A binder to this SnoaL-like domain-containing protein from the Terrabacteria group faces a mixed surface, with greasy side chains beside acidic ones and a glycine-rich loop. Burying the greasy parts is favorable, but stripping water from polar groups is costly unless they find new partners.

Target: MQEMTELKTVMTGFYDALSSGDEAFMDALICRHAGVLGIGTDPDEWWEGHATLRSKMKTQMAEMGGSVRIVGSDPRAYAEGSVGWVADRPRFRLDDGTESPIRLTATFHKEQDAWKLVQFHVSVGVPNEELIGKELTV

Starting nanobody: QVQLAESGGGLVQPGGSLRLSCSASGGDPNFAIPGWYRQAPGKQRELVASIFSAWVVITNYADSVKGRFTISRDNVEKRVYLEMNNLKPEDTAVYYCNAKHNRVKYWGQGTQVTVSS

A model of the two together, with the target as the first chain:
């Protein structure tokens, strides 16, 4: 496998589209094949398929409303053949400079010279000790 | 047009607690960064707390209220709350909720909080 700088650029585009509300870019980025999956931090955020993921991404862009940006940190991007994967710890940045980091992984499939998003998963780091006594869901 | 309504204010003794509620009606139901502000007589309106909830929940608090106030959101009832504990006389103000949508801020009419013996 090899480091894939192009996928770092794709991830920057993904963050920019989310931050600016670029629905056309997001729709074109999302792979149309079966098995497309988006996983957010909330239990209800298990989004299967192109149409569902596009719709949910539109909702997320509306929630950000031009007041919140996602800024990449140090994405790690690799590829083998037509399959690529990225890991990053981007930050949500508000207009007042407040930041909150998340952890993100994403997988891609290269189709006709373009990398298409197949799956992403985001999480937040919570010390295990803070989960004691809480009902956990998936 | 979005319309915001605050409730839950009142008179309370120092050290007491209040829970403010903000509801929204009309317009686009999605708000960007719901927040609470307060304004004491003769002073500018200041941020108390804000909440953003998408892939991550981000809360922001004024230093003067950290550890005493908690902002939360009920997505089912489309409400934003401010739980205020260990209230102090300097917390006396009119509290306003706000929402931001496409660079436009919307304000409620406010609810009075008075902390006095």

Every structure and binding effect here is a model's prediction, not a measurement. Numbering runs sequentially along each chain, rather than by an antibody scheme. Replacements are always in the binder, and the baseline is the best design so far.

## Design 1

The starting nanobody has no reliable pose, so its contacts are unknown. With I33L in CDR1 and R103N in CDR3, is it predicted to attach better?

Result: Yes, and both replacements enter the baseline. N103 grazes target G65, G66 and S67, while L33 makes no consistent contact. Such sparse contacts do not explain the gain.

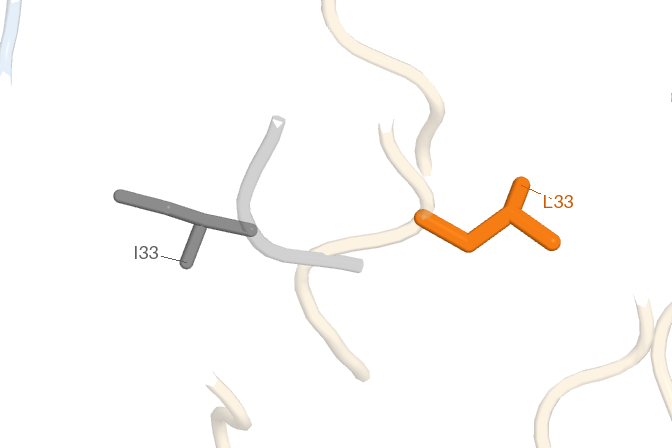
I33L, with the old binder overlaid on the new pose: old side chains are gray, new ones orange and target residues blue, though none is near enough here. Only one of the repeated predictions is pictured each time, with dashes for its possible hydrogen bonds; the text goes by what most predictions agree on, which may be fewer bonds.

## Design 2

A32 in CDR1 rests against target E63. In CDR2, S53 makes a backbone hydrogen bond with E63, and V57 has no lasting contact. Would A32G, S53T and V57E together be expected to mature affinity?

Result: No, predicted affinity erodes, and the pose becomes uncertain. The three effects cannot be separated.

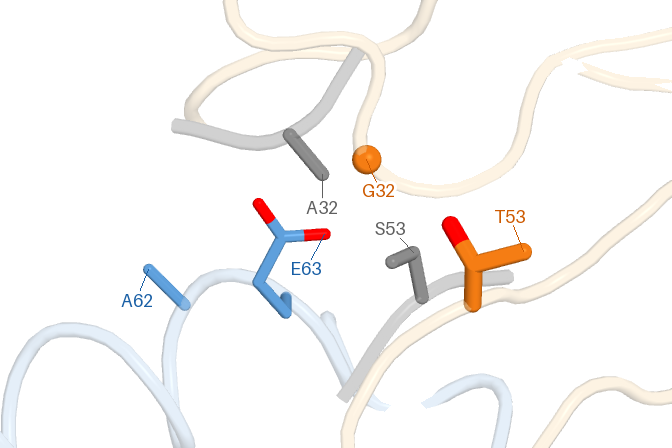
A32G and S53T beside target A62 and E63.

## Design 3

In CDR2, F52 lies against target E63, M64, V68 and F92, and V56 also touches F92. F52I with V56L: keep or toss, on predicted binding?

Result: Toss; modelled binding worsens, with no dependable pose. Both replacements stay hydrophobic, so shape probably matters here.

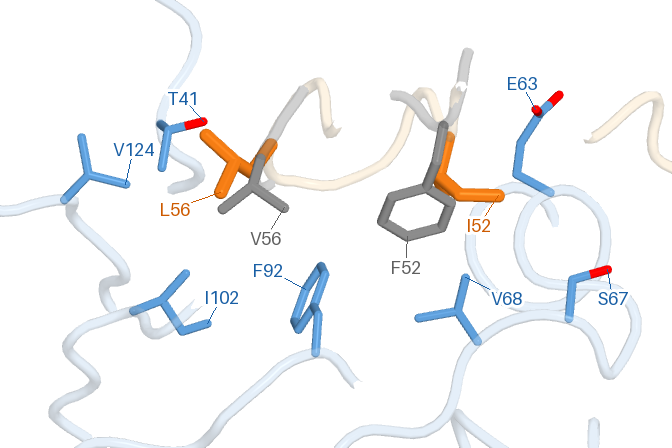
F52I and V56L near target E63, V68 and F92.

## Design 4

A32K puts a positive charge where alanine touches target E63. Does it weaken or strengthen the predicted association?

Result: It weakens it, and the model no longer settles on a pose. Lysine may be too long for this spot, despite its complementary charge.

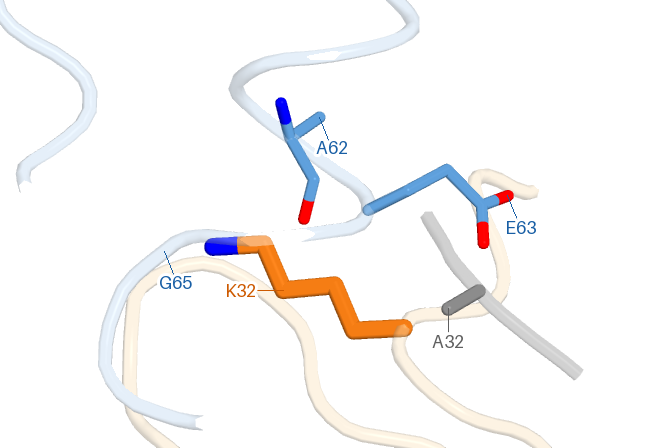
A32K near target A62, E63 and G65.

## Design 5

W55 in CDR2 nestles among target F14, L18, M57, Q60, F92, I102, F120 and V122, with a backbone hydrogen bond to T41. V56 touches target F92. Does W55I with V56I retain, exceed or fall short of the baseline's predicted binding?

Result: It falls short, leaving no reliable pose. Isoleucine probably cannot fill the tryptophan's pocket, though V56I may contribute.

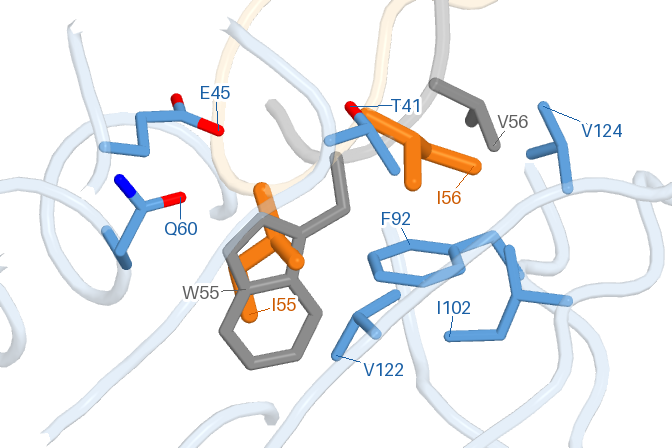
W55I and V56I among target T41, Q60, F92 and V122.

## Design 6

A32G removes the methyl touching target E63, and F52G removes the ring touching E63, M64, V68 and F92. Is attachment predicted to improve?

Result: No, it is predicted to be far poorer, with the pose unresolved. Losing the ring's broad packing is a plausible cause, though not an isolated one.

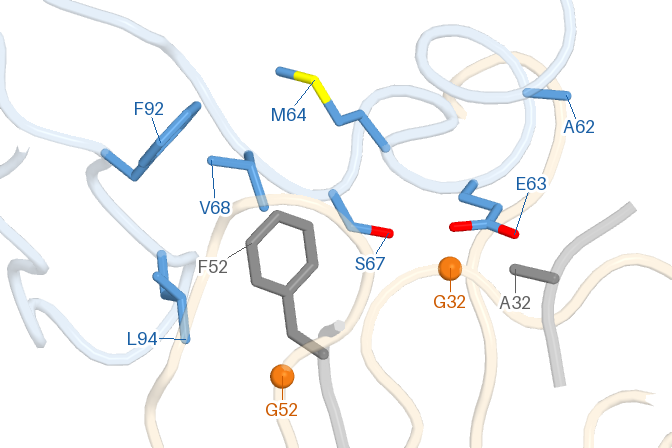
A32G and F52G near target E63, M64, V68 and F92.

## Design 7

A32 touches target E63, while H101 in CDR3 has no regular partner. Would A32G with H101Y count as affinity maturation in the model?

Result: Yes, predicted affinity matures, and both are carried forward. Y101 lies against target A62 and E63, and G32 makes a backbone hydrogen bond with E63 as S53 loses its own. Binder N102 gains a backbone-to-backbone bond with A62. The larger ring may help seat CDR3 on this helix.

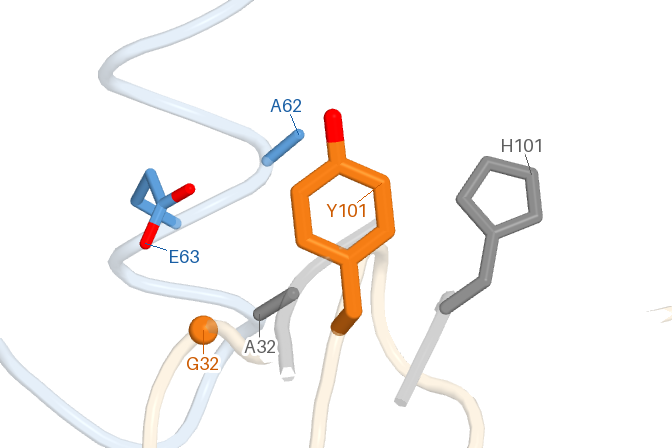
A32G and H101Y beside target A62 and E63.

## Design 8

K105 in CDR3 makes no persistent target contact, and K105E reverses its charge. Keep or toss, by predicted binding?

Result: Keep; modelled binding improves, making this the baseline. E105 finds no steady partner either, while G32 loses its bond to target E63 and binder I58 leaves target T98. The contacts do not account for the improvement.

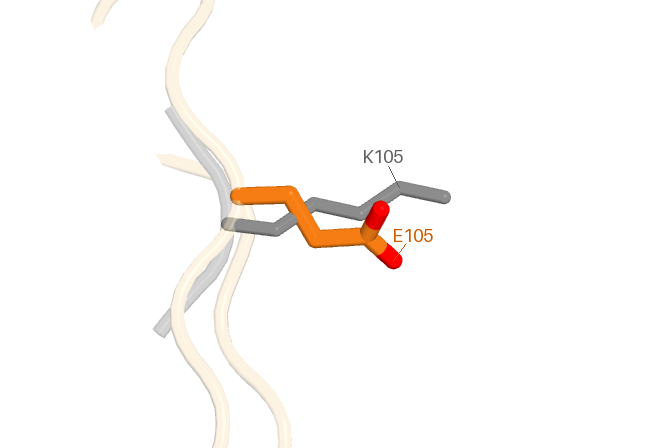
K105E, with no target residue close enough to draw.

## Design 9

L33 only brushes target E63, S67, V68 and L94. Does L33G weaken or strengthen the computed association?

Result: It weakens it greatly. G33 just skims target E63, and three neighboring contacts disappear: binder A54 with Q60, Y101 with E63, and N102's backbone bond with A62. Leucine may brace the surrounding loops.

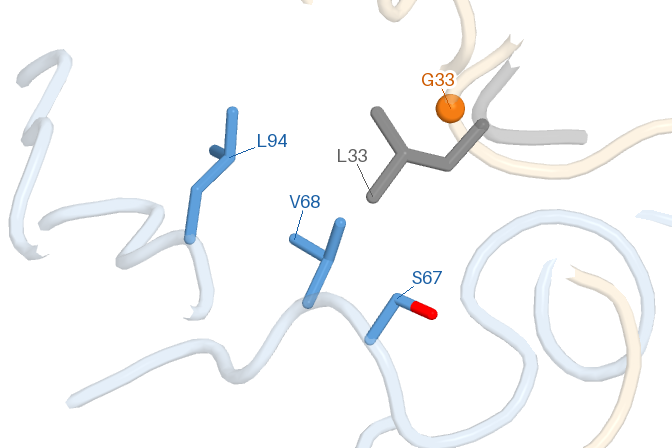
L33G near target S67, V68 and L94.

## Design 10

F52 contacts target E63, M64, V68 and F92. A54 touches E63 and makes a backbone hydrogen bond with Q60, while N103 bonds to the G66 backbone. Do F52Y, A54G and N103F together retain, exceed or fall short of the baseline's predicted binding?

Result: They exceed it, and all three are adopted. Y52 packs against target M64 and V68, G54 grazes T41 and Q60, and F103 spreads over S20, G21, G65 and G66. Binder R73 loses a salt bridge to E63. Glycines leave backbone exposed, which may suit a flat ring, but credit cannot be assigned.

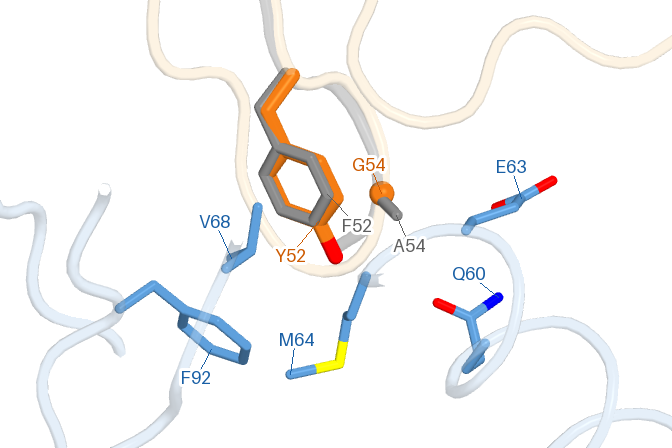
F52Y and A54G near target Q60, M64 and V68.

## Design 11

N30 in CDR1 hydrogen-bonds to target E63, and F103 covers target S20, G21, G65 and G66. After N30T and F103N, is the binder predicted to attach better?

Result: No, less well. T30 has no stable contact, and N103 bonds backbone to backbone with target G65. Binder F31 gains target A62 and E63 as Y101 loses them, suggesting a less favorable seating of the loops.

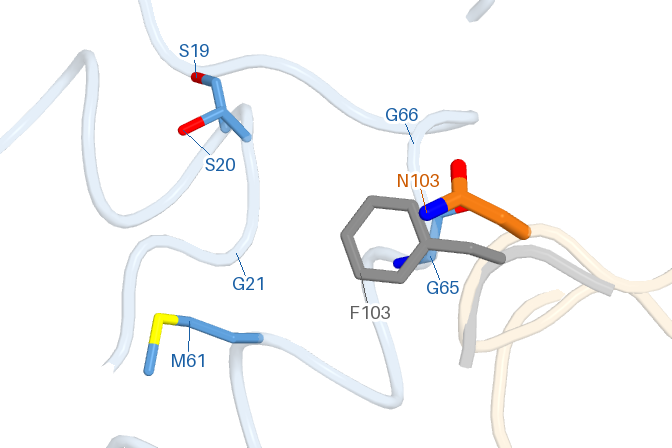
F103N beside target S20, G21, G65 and G66.

## Design 12

Y52 sits against target M64 and V68. Would Y52Q be expected to mature affinity?

Result: No, predicted affinity erodes sharply. Q52 keeps only V68, and binder W55 loses a hydrogen bond to target Q60. A flexible amide probably cannot match an aromatic ring on this greasy patch.

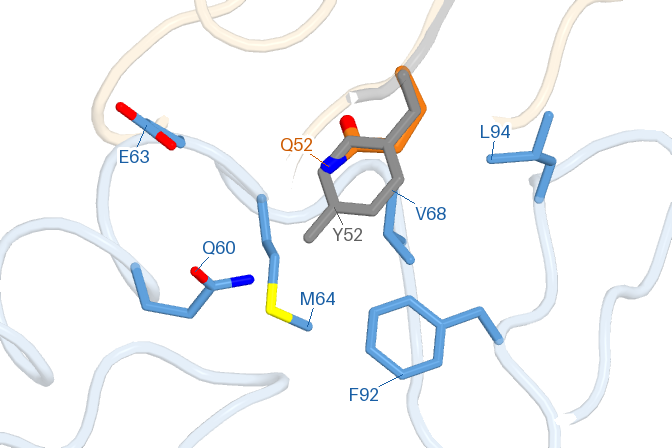
Y52Q near target Q60, M64 and V68.

## Design 13

K100 in CDR3 leans on target S67, and F103 on target S20, G21, G65 and G66. K100P with F103N: keep or toss, on modelled binding?

Result: Toss; predicted binding is much worse. P100 has no steady contact, and N103 merely skims G65 and G66. Lost packing and proline's constraint on the backbone may both matter.

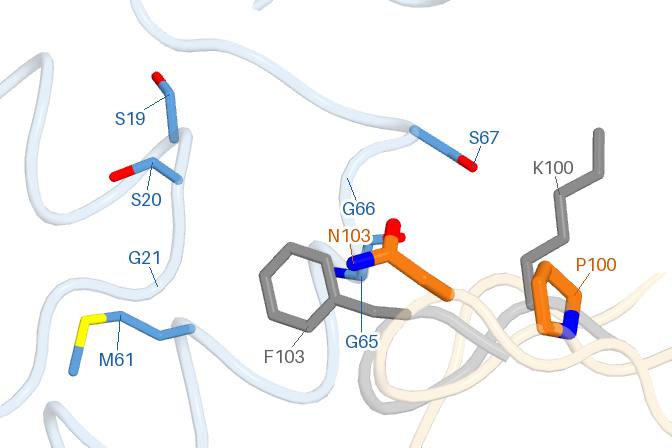
K100P and F103N near target S20, G65, G66 and S67.

## Design 14

N30T, K100P and F103N together alter the residues touching target E63, S67 and the glycine-rich patch, respectively. Is the predicted association weakened or strengthened?

Result: Weakened, though less than in design 13. T30 grazes E63, while P100 and N103 make no lasting contact. Binder F31 again takes over target A62 and E63 from Y101, perhaps compensating partly.

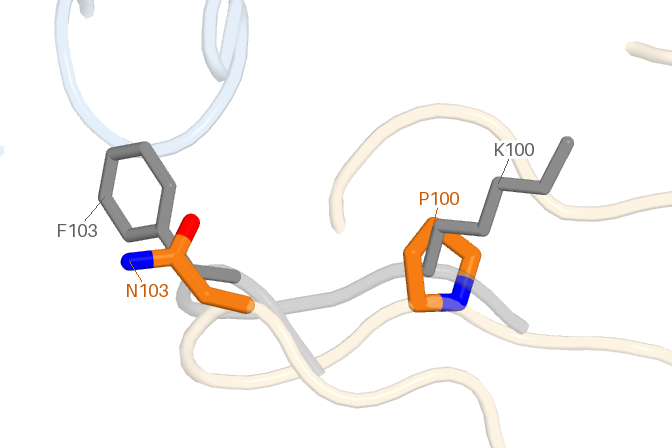
K100P and F103N, with the old binder overlaid on the new pose and no target residue close enough to draw.

## Design 15

G32 lightly touches target E63. Does G32L retain, exceed or fall short of the baseline's predicted binding?

Result: It falls far short. L32 finds no steady partner, although binder K100 gains a hydrogen bond to target S67. As with lysine, the bulk probably fits this loop position poorly.

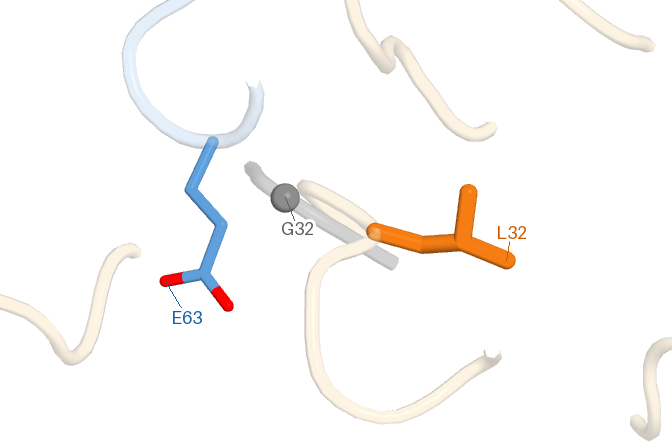
G32L beside target E63.

## What the target wants

Design 10 is the best overall, with a confidently modelled interface and far better predicted binding than the start.

Final nanobody: QVQLAESGGGLVQPGGSLRLSCSASGGDPNFGLPGWYRQAPGKQRELVASIYSGWVVITNYADSVKGRFTISRDNVEKRVYLEMNNLKPEDTAVYYCNAKYNFVEYWGQGTQVTVSS

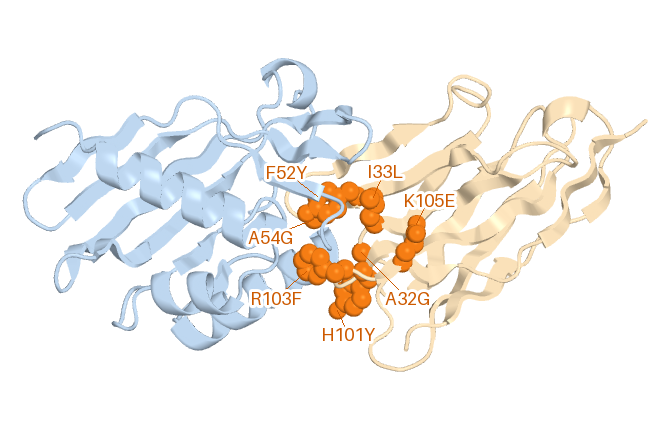
The final complex, with the target pale blue, the binder pale orange and side chains differing from the start as orange spheres.

The predictions favor a hydrophobic core built on CDR2: a large aromatic, W55, among target L18, M57, F92, F120 and V122, and another ring, Y52, against M64 and V68. Aliphatic V56 and I58 flank target F92.

In CDR3, they favor rings at Y101, against target A62 and E63, and F103, over the glycine-rich patch, with K100 resting on S67. Hydrogen bonds link binder N30 to target E63, framework N60 to D96, and the N102 backbone to A62. Several of these preferences rest on combined replacements or on contacts alone.

Single replacements give the clearest guidance. The predictions favor glutamate over lysine at binder position 105, for unclear reasons, and argue against bulk at 32, glycine at 33 and trading the ring at 52 for glutamine.